Biochemist: Which surface does this 80-residue minibinder cover on its target, a DUF3558 domain-containing protein from Actinokineospora?

Target: MKSRNPRLALAAAAIAAATIASACSTGTQGVAVPAPGHESANTTTEPRSTTKQPPKTSVSNSGGLAKLDPCDALTPAGKSQLGLTGEGVPDDLGSGRSCVWKQRVQEDLYHYGITLYDKSGLKDLPDDLNKRELPPINGREAVQIPSLVGGSCSVNVAVTEKSNAMALVVAGANRAKACELALSLAEAFEPQLP

Starting binder: MKLSEEEKKIVFLIIAQIMINNDDSEEIRKDLKELKEKAKKLDLTDDIYKAIKEFGLKHPHIGAQLYYNFKAKIDNLESQ

A model of the two together, with the target as the first chain:
Amino acid sequence: MKSRNPRLALAAAAIAAATIASACSTGTQGVAVPAPGHESANTTTEPRSTTKQPPKTSVSNSGGLAKLDPCDALTPAGKSQLGLTGEGVPDDLGSGRSCVWKQRVQEDLYHYGITLYDKSGLKDLPDDLNKRELPPINGREAVQIPSLVGGSCSVNVAVTEKSNAMALVVAGANRAKACELALSLAEAFEPQLP
Amino acid sequence: MKLSEEEKKIVFLIIAQIMINNDDSEEIRKDLKELKEKAKKLDLTDDIYKAIKEFGLKHPHIGAQLYYNFKAKIDNLESQ
């Protein structure tokens, strides 16, 4: 009865299901447009529109966390696995960029939040938080922080040395459930992190 | 939106709990005390959220915990 276990860490299997993206790329919509970096930016419409081949696959790990919208960090498969429906609602905390989904569970309205901290890493979390190290989530360092306020808990996942992504769940008064769900939420969004 | 007395109590209880849990950090306790005093003067829920977000610029994780615990209780009250 004691060891609850790392089956949740094995929800890494859910990651595999998230790769069914077969429908999303219908498009090679014409590739004549230059890529973002172009100086273009100063392309003030000069005849520089000569088609320089745009780099279609420059998304290879370059954008950094700041280019991810937290409301896009859950795929439809991840939402379904968590039982979430509907669109997330963006929220800007000032200190981090957030998106929140809500789920009615009997008398409680659970909140699932993804907050992206573009300029704060795990080592910047205060020492006086009740942090617990977790096994890595797909190779990323992760900590669990149960909140002593109500039934909430976060799981924070390293993105770079100076950035992190937080799953924060408020589950009514049930902190243990919040920690379980925060881990599941972090596992669901980790594949979308740069 | 106007803050009800129940909503004011929720904010103050959450702040008090966080202050107890950060008893050994004078800076955090001082900033929470200032937030509590500011919140006593506010009548609108949006102004409370703004004050919490301003606190969260200095204390991002604690600020987020305060924000979403308050929001979850308010949203639940309003959706009943």
């Amino acid at each position: 009865m004691k060891s609850r276990n790392p089956r949740l860490a094995l929800a890494a299997a859910a990651i595999a299901a998230a790769t069914i993206a077969s429908a999303c790329s219908t498009g090679t919509q014409g590739v004549a447009v230059p890529a973002p970096g172009h100086e273009s930016a100063n392309t003030t419409t000069e005849p520089r529109s000569t088609t320089k081949q745009p780099p279609k696959t420059s998304v290879s790990n370059s954008g950094g966390l700041a280019k991810l919208d937290p409301c896009d960090a859950l795929t439809p498969a991840g939402k379904s696995q968590l039982g979430l429906t509907g669109e997330g609602v963006p929220d800007d905390l000032g200190s981090g960029r957030s998106c929140v989904w809500k789920q009615r569970v009997q008398e409680d309205l659970y909140h699932y939040g993804i907050t992206l901290y573009d300029k704060s890493g795990l080592k910047d979390l205060p020492d006086d938080l009740n942090k617990r190290e977790l096994p890595p989530i797909n190779g990323r360092e992760a900590v669990q922080i149960p909140s002593l306020v109500g039934g909430s808990c976060s799981v924070n996942v390293a993105v770079t040395e100076k950035s992190n992504a937080m799953a924060l769940v408020v589950a009514g008064a049930n902190r243990a459930k919040a920690c379980e769900l925060a881990l599941s939420l972090a596992e669901a969004f980790e594949p979308q992190l740069p | 939106m106007k803050l009800s007395e129940e909503e004011k109590k929720i904010v103050f209880l959450i702040i008090a709990q966080i202050m107890i849990n950060n008893d050994d950090s004078e800076e955090i306790r001082k900033d929470l005390k200032e937030l509590k005093e500011k919140a006593k003067k506010l009548d609108l829920t949006d102004d409370i959220y703004k004050a919490i977000k301003e606190f969260g610029l200095k204390h991002p994780h604690i600020g987020a915990q305060l924000y979403y615990n308050f929001k979850a209780k308010i949203d639940n009250l309003e959706s009943q």

Structural biologist: It covers a sheet of strands and the neighbouring loops, mainly with its fourth helix. All structures and outcomes here are computed, not measured, and real binding may differ.

Biochemist: Is complex formation favoured or disfavoured by N21A+P60K?

Structural biologist: Strongly disfavoured, in the prediction. In the parent, the best design so far, Asn21 rests against target Leu148, and Pro60 in helix 4 against target Ser95 and Tyr117. The variant cannot be placed reliably, so contacts cannot explain the loss.

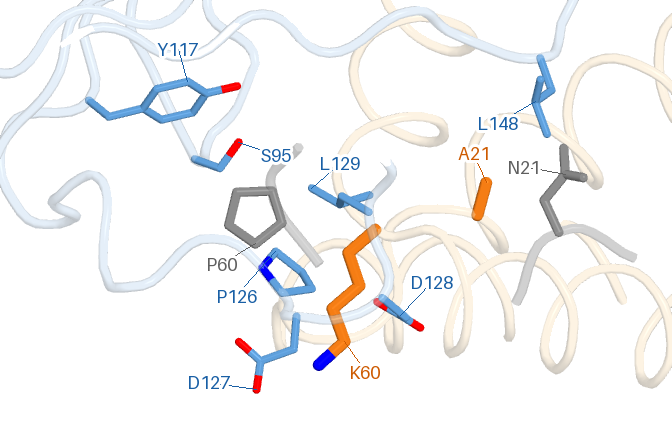
N21A+P60K overlaid on the parent's pose near target Ser95, Tyr117 and Leu148, with old side chains gray, new ones orange and target residues blue. In every panel, a dashed line is a polar contact in that particular model; the text counts only contacts that most of the models share.

Biochemist: Verdict on H61D+Y68F?

Structural biologist: Predicted to be very detrimental. His61 nestles among target Leu125, Leu129 and Ile145 and hydrogen-bonds to Ser154; aspartate keeps only Leu129. Phe68 loses tyrosine's bond to target Ser98, and the binder shifts. A charge in that greasy patch is a plausible cause.

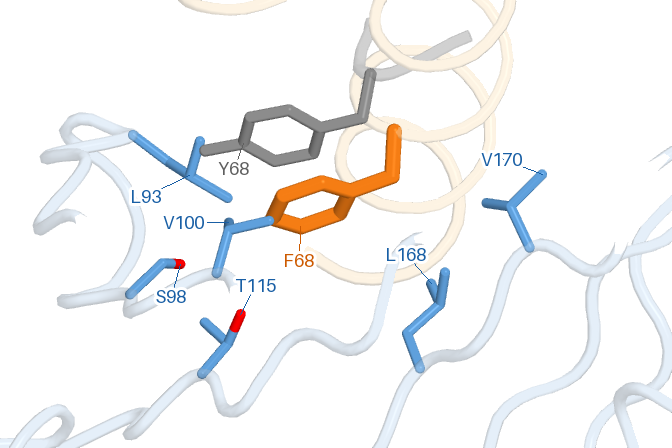
Y68F near target Leu93, Ser98 and Val100, with the parent overlaid on the new pose.

Biochemist: Does P60N+A72D reduce binding?

Structural biologist: Yes, predicted binding falls sharply, leaving no dependable pose. Ala72 in helix 4 lies against target His111 and Val170, where a carboxylate may fit poorly, though losing the proline could also matter.

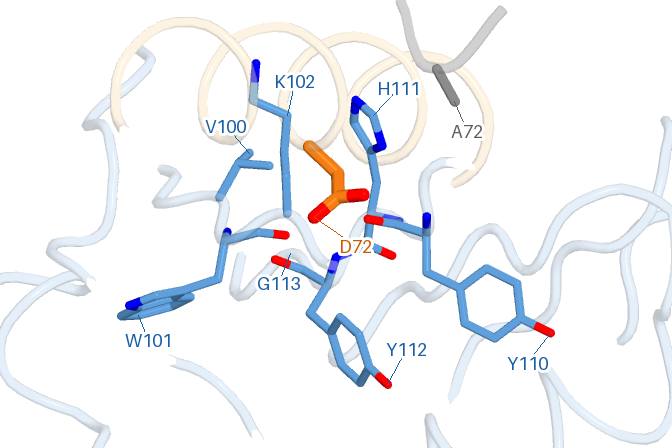
A72D overlaid on the parent's pose near target Val100, Lys102 and His111.

Biochemist: Does K53Y+N76K hurt binding?

Structural biologist: Yes, it is expected to hurt badly. Lys53 in helix 3 forms a salt bridge with target Asp91 and bonds to the Asp92 backbone; tyrosine merely leans on Leu93 and Gly94. Binder position 76 trades hydrogen bonds to target Arg104 and Glu107 for a salt bridge with Asp108, apparently poor compensation, and the pose moves.

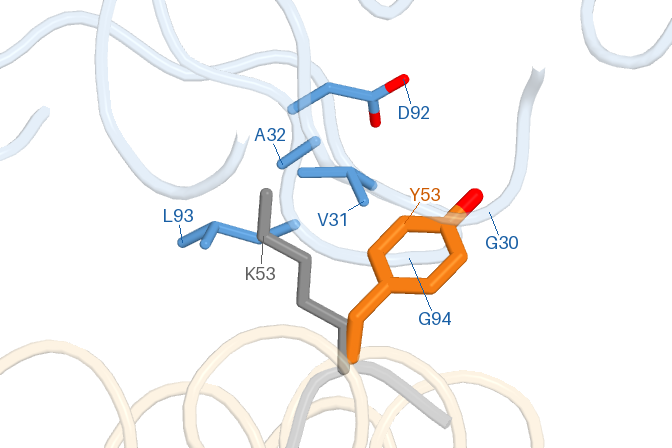
K53Y near target Asp92, Leu93 and Gly94, with the parent overlaid on the new pose.

Biochemist: If G56K+A72R were the only difference from the parent, would binding remain the same?

Structural biologist: No, modelled binding drops steeply, and the placement is uncertain. Gly56 grazes target Ser95, while Ala72 sits against the sheet. Long, charged side chains may not fit in either spot.

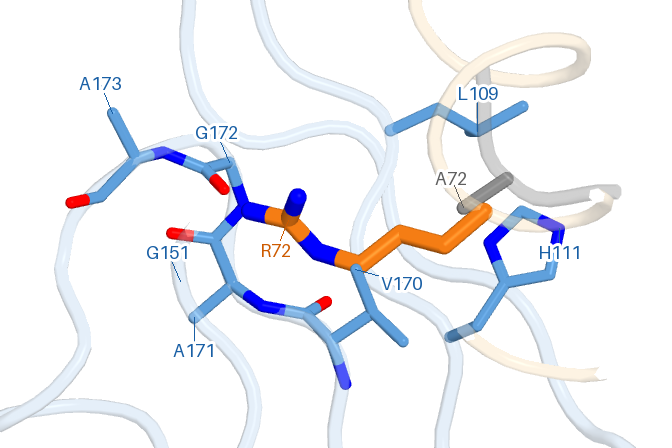
A72R overlaid on the parent's pose near target His111 and Val170.

Biochemist: Is the Y67L+N76E variant going to bind worse?

Structural biologist: Yes, far worse by prediction, with a shifted pose. Leu67 still touches target Leu93 but loses tyrosine's hydrogen bond to Asp91. Glu76 gives up asparagine's bonds and sits near target Asp108, which probably repels it.

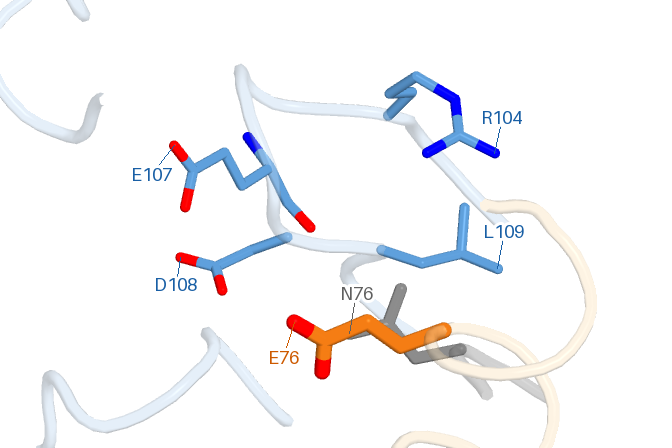
N76E beside target Arg104, Glu107 and Asp108.

Biochemist: Does N69Y+L77A favour or disfavour the complex?

Structural biologist: It is predicted to favour it, and this becomes the parent. Tyr69 gives up asparagine's hydrogen bond to target Ser152 but spreads across Val149, Gly150 and Val170. Binder Met19, Asn22 and Asp23 also gain contacts on the target's Leu148–Val149 loop. Position 77 makes no lasting contact, so the ring's packing is the likelier cause, though it is not tested alone.

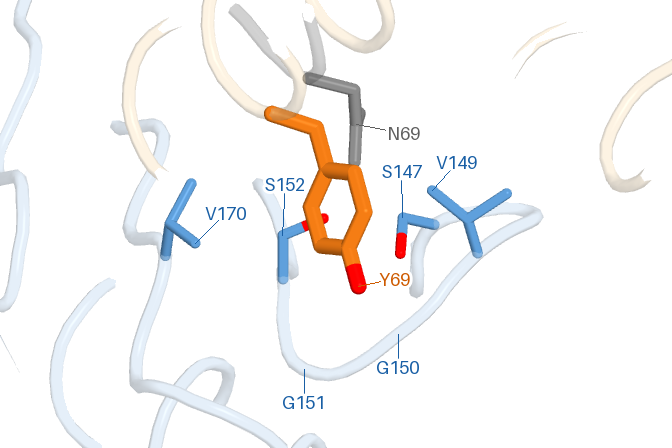
N69Y beside target Val149, Gly150, Ser152 and Val170.

Biochemist: Your verdict on Y67F+Y69N?

Structural biologist: Strongly detrimental, as modelled. Phe67 lacks the hydroxyl that bonds to target Asp91, and Asn69 regains target Ser152 but loses the ring's packing. The binder shifts, and the new loop contacts disappear.

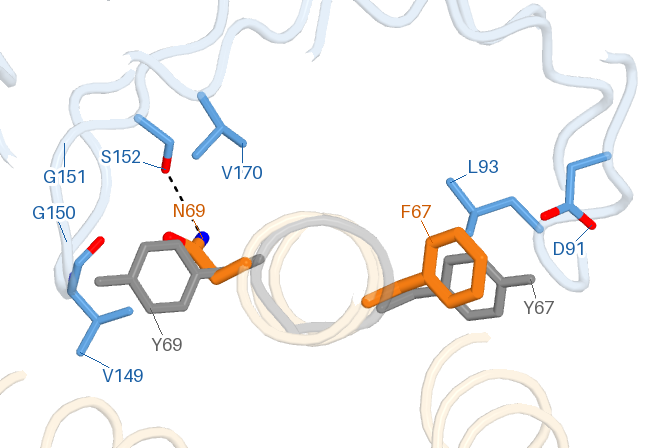
Y67F+Y69N near target Asp91, Leu93, Val149 and Ser152.

Biochemist: Does Y67S+Y69N reduce binding?

Structural biologist: No, predicted binding holds, and the parent stays. Ser67 only brushes target Asp91 and Leu93, while Asn69 touches target Val149 and bonds to Ser152. So neither tyrosine is indispensable. Binder Gly56 gains a backbone bond to target Ser95, but the contacts don't clearly explain why serine fares better than phenylalanine.

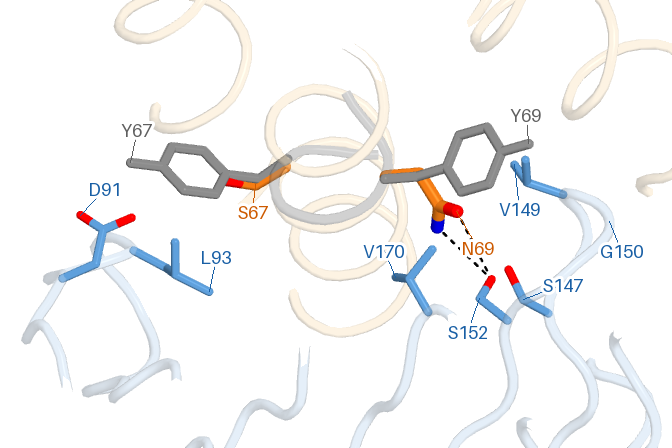
Y67S+Y69N near target Asp91, Leu93, Val149 and Ser152.

Biochemist: Does I15H+K53S hurt?

Structural biologist: Yes, computed binding suffers greatly. His15 in helix 1 gains packing against target Val149, but Ser53 exchanges lysine's contacts with target Asp91, Asp92 and Leu93 for a bond to the Gly94 backbone. The pose shifts, perhaps because serine lacks lysine's reach.

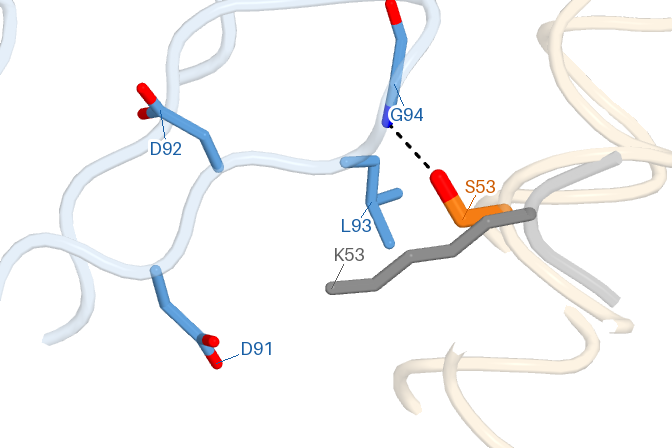
K53S beside target Asp91, Asp92, Leu93 and Gly94.

Biochemist: With only Y67L+Y69Q changed, would binding stay the same?

Structural biologist: No, a large decrease is expected. Leu67 again loses target Asp91, while Gln69 replaces aromatic packing with hydrogen bonds to target Ser152 and the Val149 backbone. The binder moves, as in each step with leucine or phenylalanine at 67.

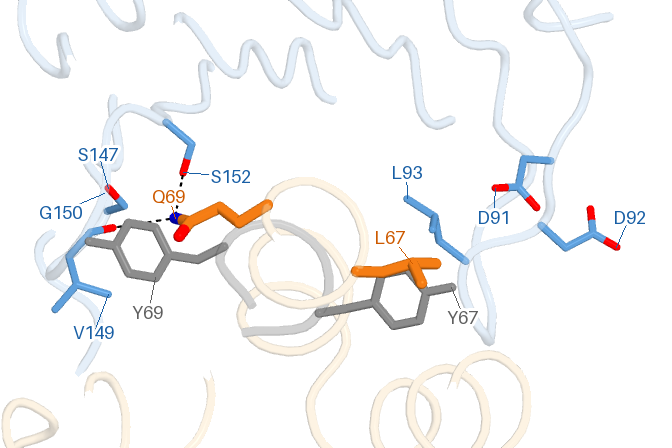
Y67L+Y69Q near target Asp91, Leu93, Val149 and Ser152.

Biochemist: Will E7Y+A64L bind worse?

Structural biologist: Yes, much worse in the prediction, with no trustworthy pose. Glu7 in helix 1 hardly reaches the target. Ala64 lightly touches target Leu93, Tyr117, Met166 and Leu168; leucine suits that chemistry but may be too big.

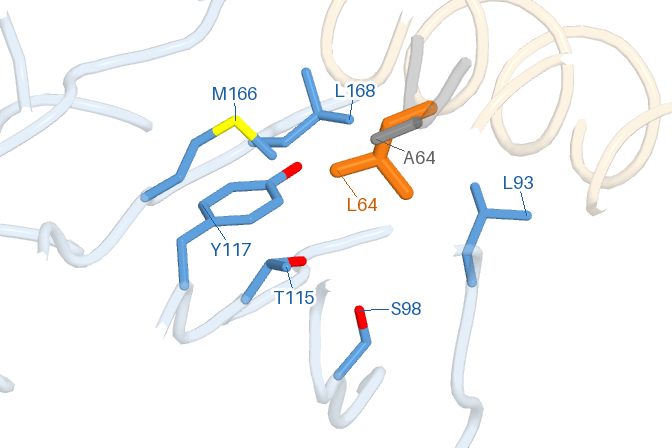
A64L among target Leu93, Tyr117, Met166 and Leu168.

Biochemist: Is complex formation favoured or disfavoured by M1G+D23T?

Structural biologist: Favoured, as computed, and both mutations are carried forward. Asp23, in a binder loop, lies near target Asp128. Threonine removes that likely repulsion and still touches target Leu148, which binder Asn22 now also rests against. Position 1 has no stable contact, though its share cannot be separated.

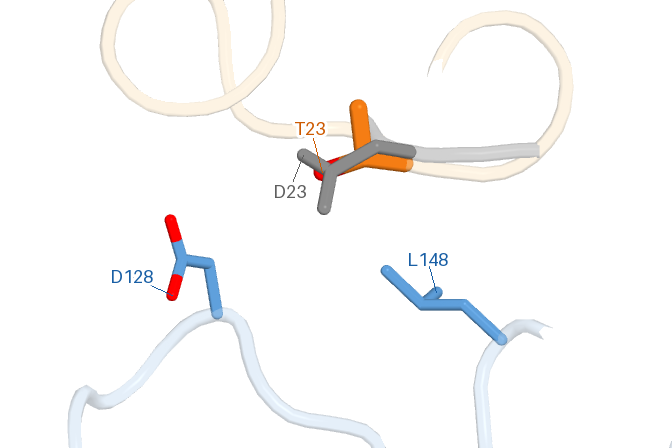
D23T beside target Asp128 and Leu148.

Biochemist: Verdict on Y68L+Y69N?

Structural biologist: Neutral by prediction, so the parent stays. Leu68 loses the hydrogen bond to target Ser98 but adds His111, Leu168 and Val170 to its packing, while Asn69 bonds to target Ser152. These gains may offset losing the rings.

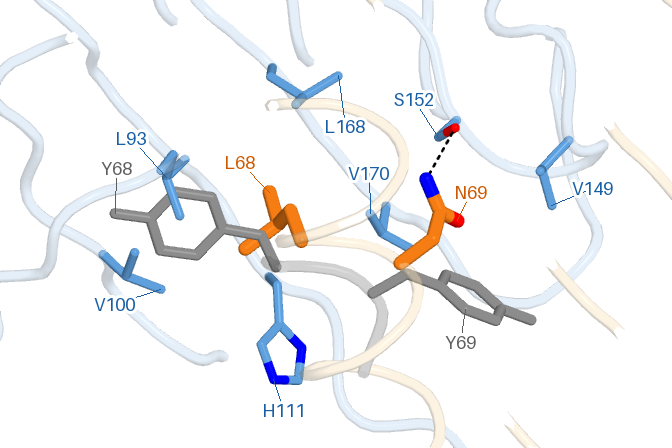
Y68L+Y69N near target Val100, Ser152, Leu168 and Val170.

Biochemist: Does K71Y+D75Y reduce binding?

Structural biologist: Yes, modelled binding falls a long way. Lys71 scarcely touches the target, but Asp75 forms a salt bridge with target Lys102 and a hydrogen bond with His111. Both tyrosines lie against those residues, yet packing seems no substitute for the polar pairing.

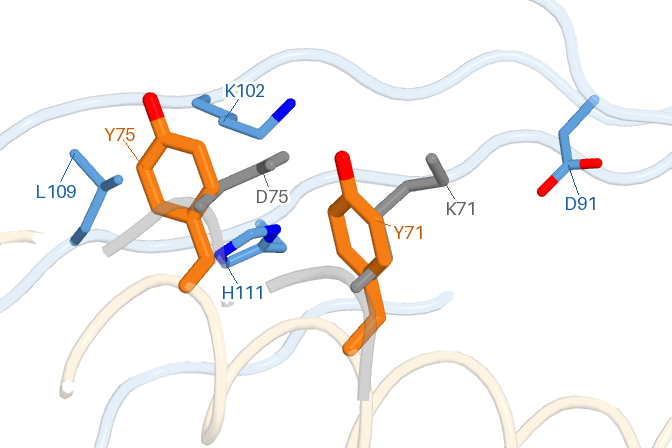
K71Y+D75Y near target Lys102, Leu109 and His111.

Biochemist: Does Q65H+Y68L hurt binding?

Structural biologist: No, predicted binding is essentially unchanged, and the parent is kept. His65 swaps glutamine's bond to the target Leu148 backbone for bonds to Ser147 and Ser154. Leu68 again trades target Ser98 for hydrophobic contacts, and the exchanges seem to balance.

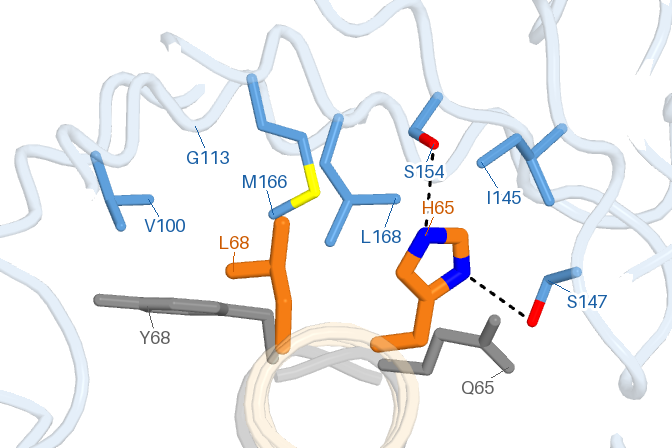
Q65H+Y68L near target Val100, Ser147, Ser154 and Leu168.

Biochemist: Which design is best overall?

Structural biologist: The one carrying M1G+D23T+N69Y+L77A. It is predicted to bind far better than the start, with a confidently modelled interface.

Final binder: GKLSEEEKKIVFLIIAQIMINNTDSEEIRKDLKELKEKAKKLDLTDDIYKAIKEFGLKHPHIGAQLYYYFKAKIDNAESQ

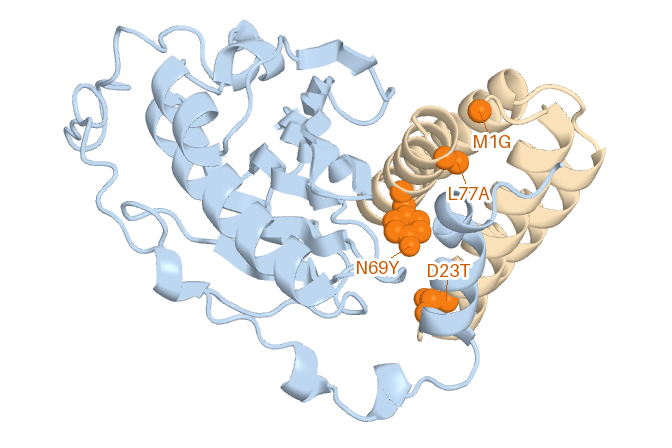
The final complex, with the target pale blue, the binder pale orange and side chains that differ from the start as orange spheres.

Biochemist: What does this target want from a binder?

Structural biologist: The predictions favour helix 4 lying along the sheet, with His61 in the patch around target Leu129, tyrosine or leucine at 68 against target Val100, and Asp75 paired with target Lys102. They favour a long lysine at 53 and a neutral, hydrogen-bonding asparagine at 76. At the target's Leu148–Val149 loop, they prefer uncharged Thr23 and aromatic Tyr69, although Asn69 holds up in some combinations.

Since the mutations come in pairs, the cautions are inferences. The predictions favour keeping Pro60 and small residues at binder positions 56, 64 and 72, and avoiding leucine or phenylalanine at 67, aspartate at 61, and acidic side chains beside target Asp108 or Asp128.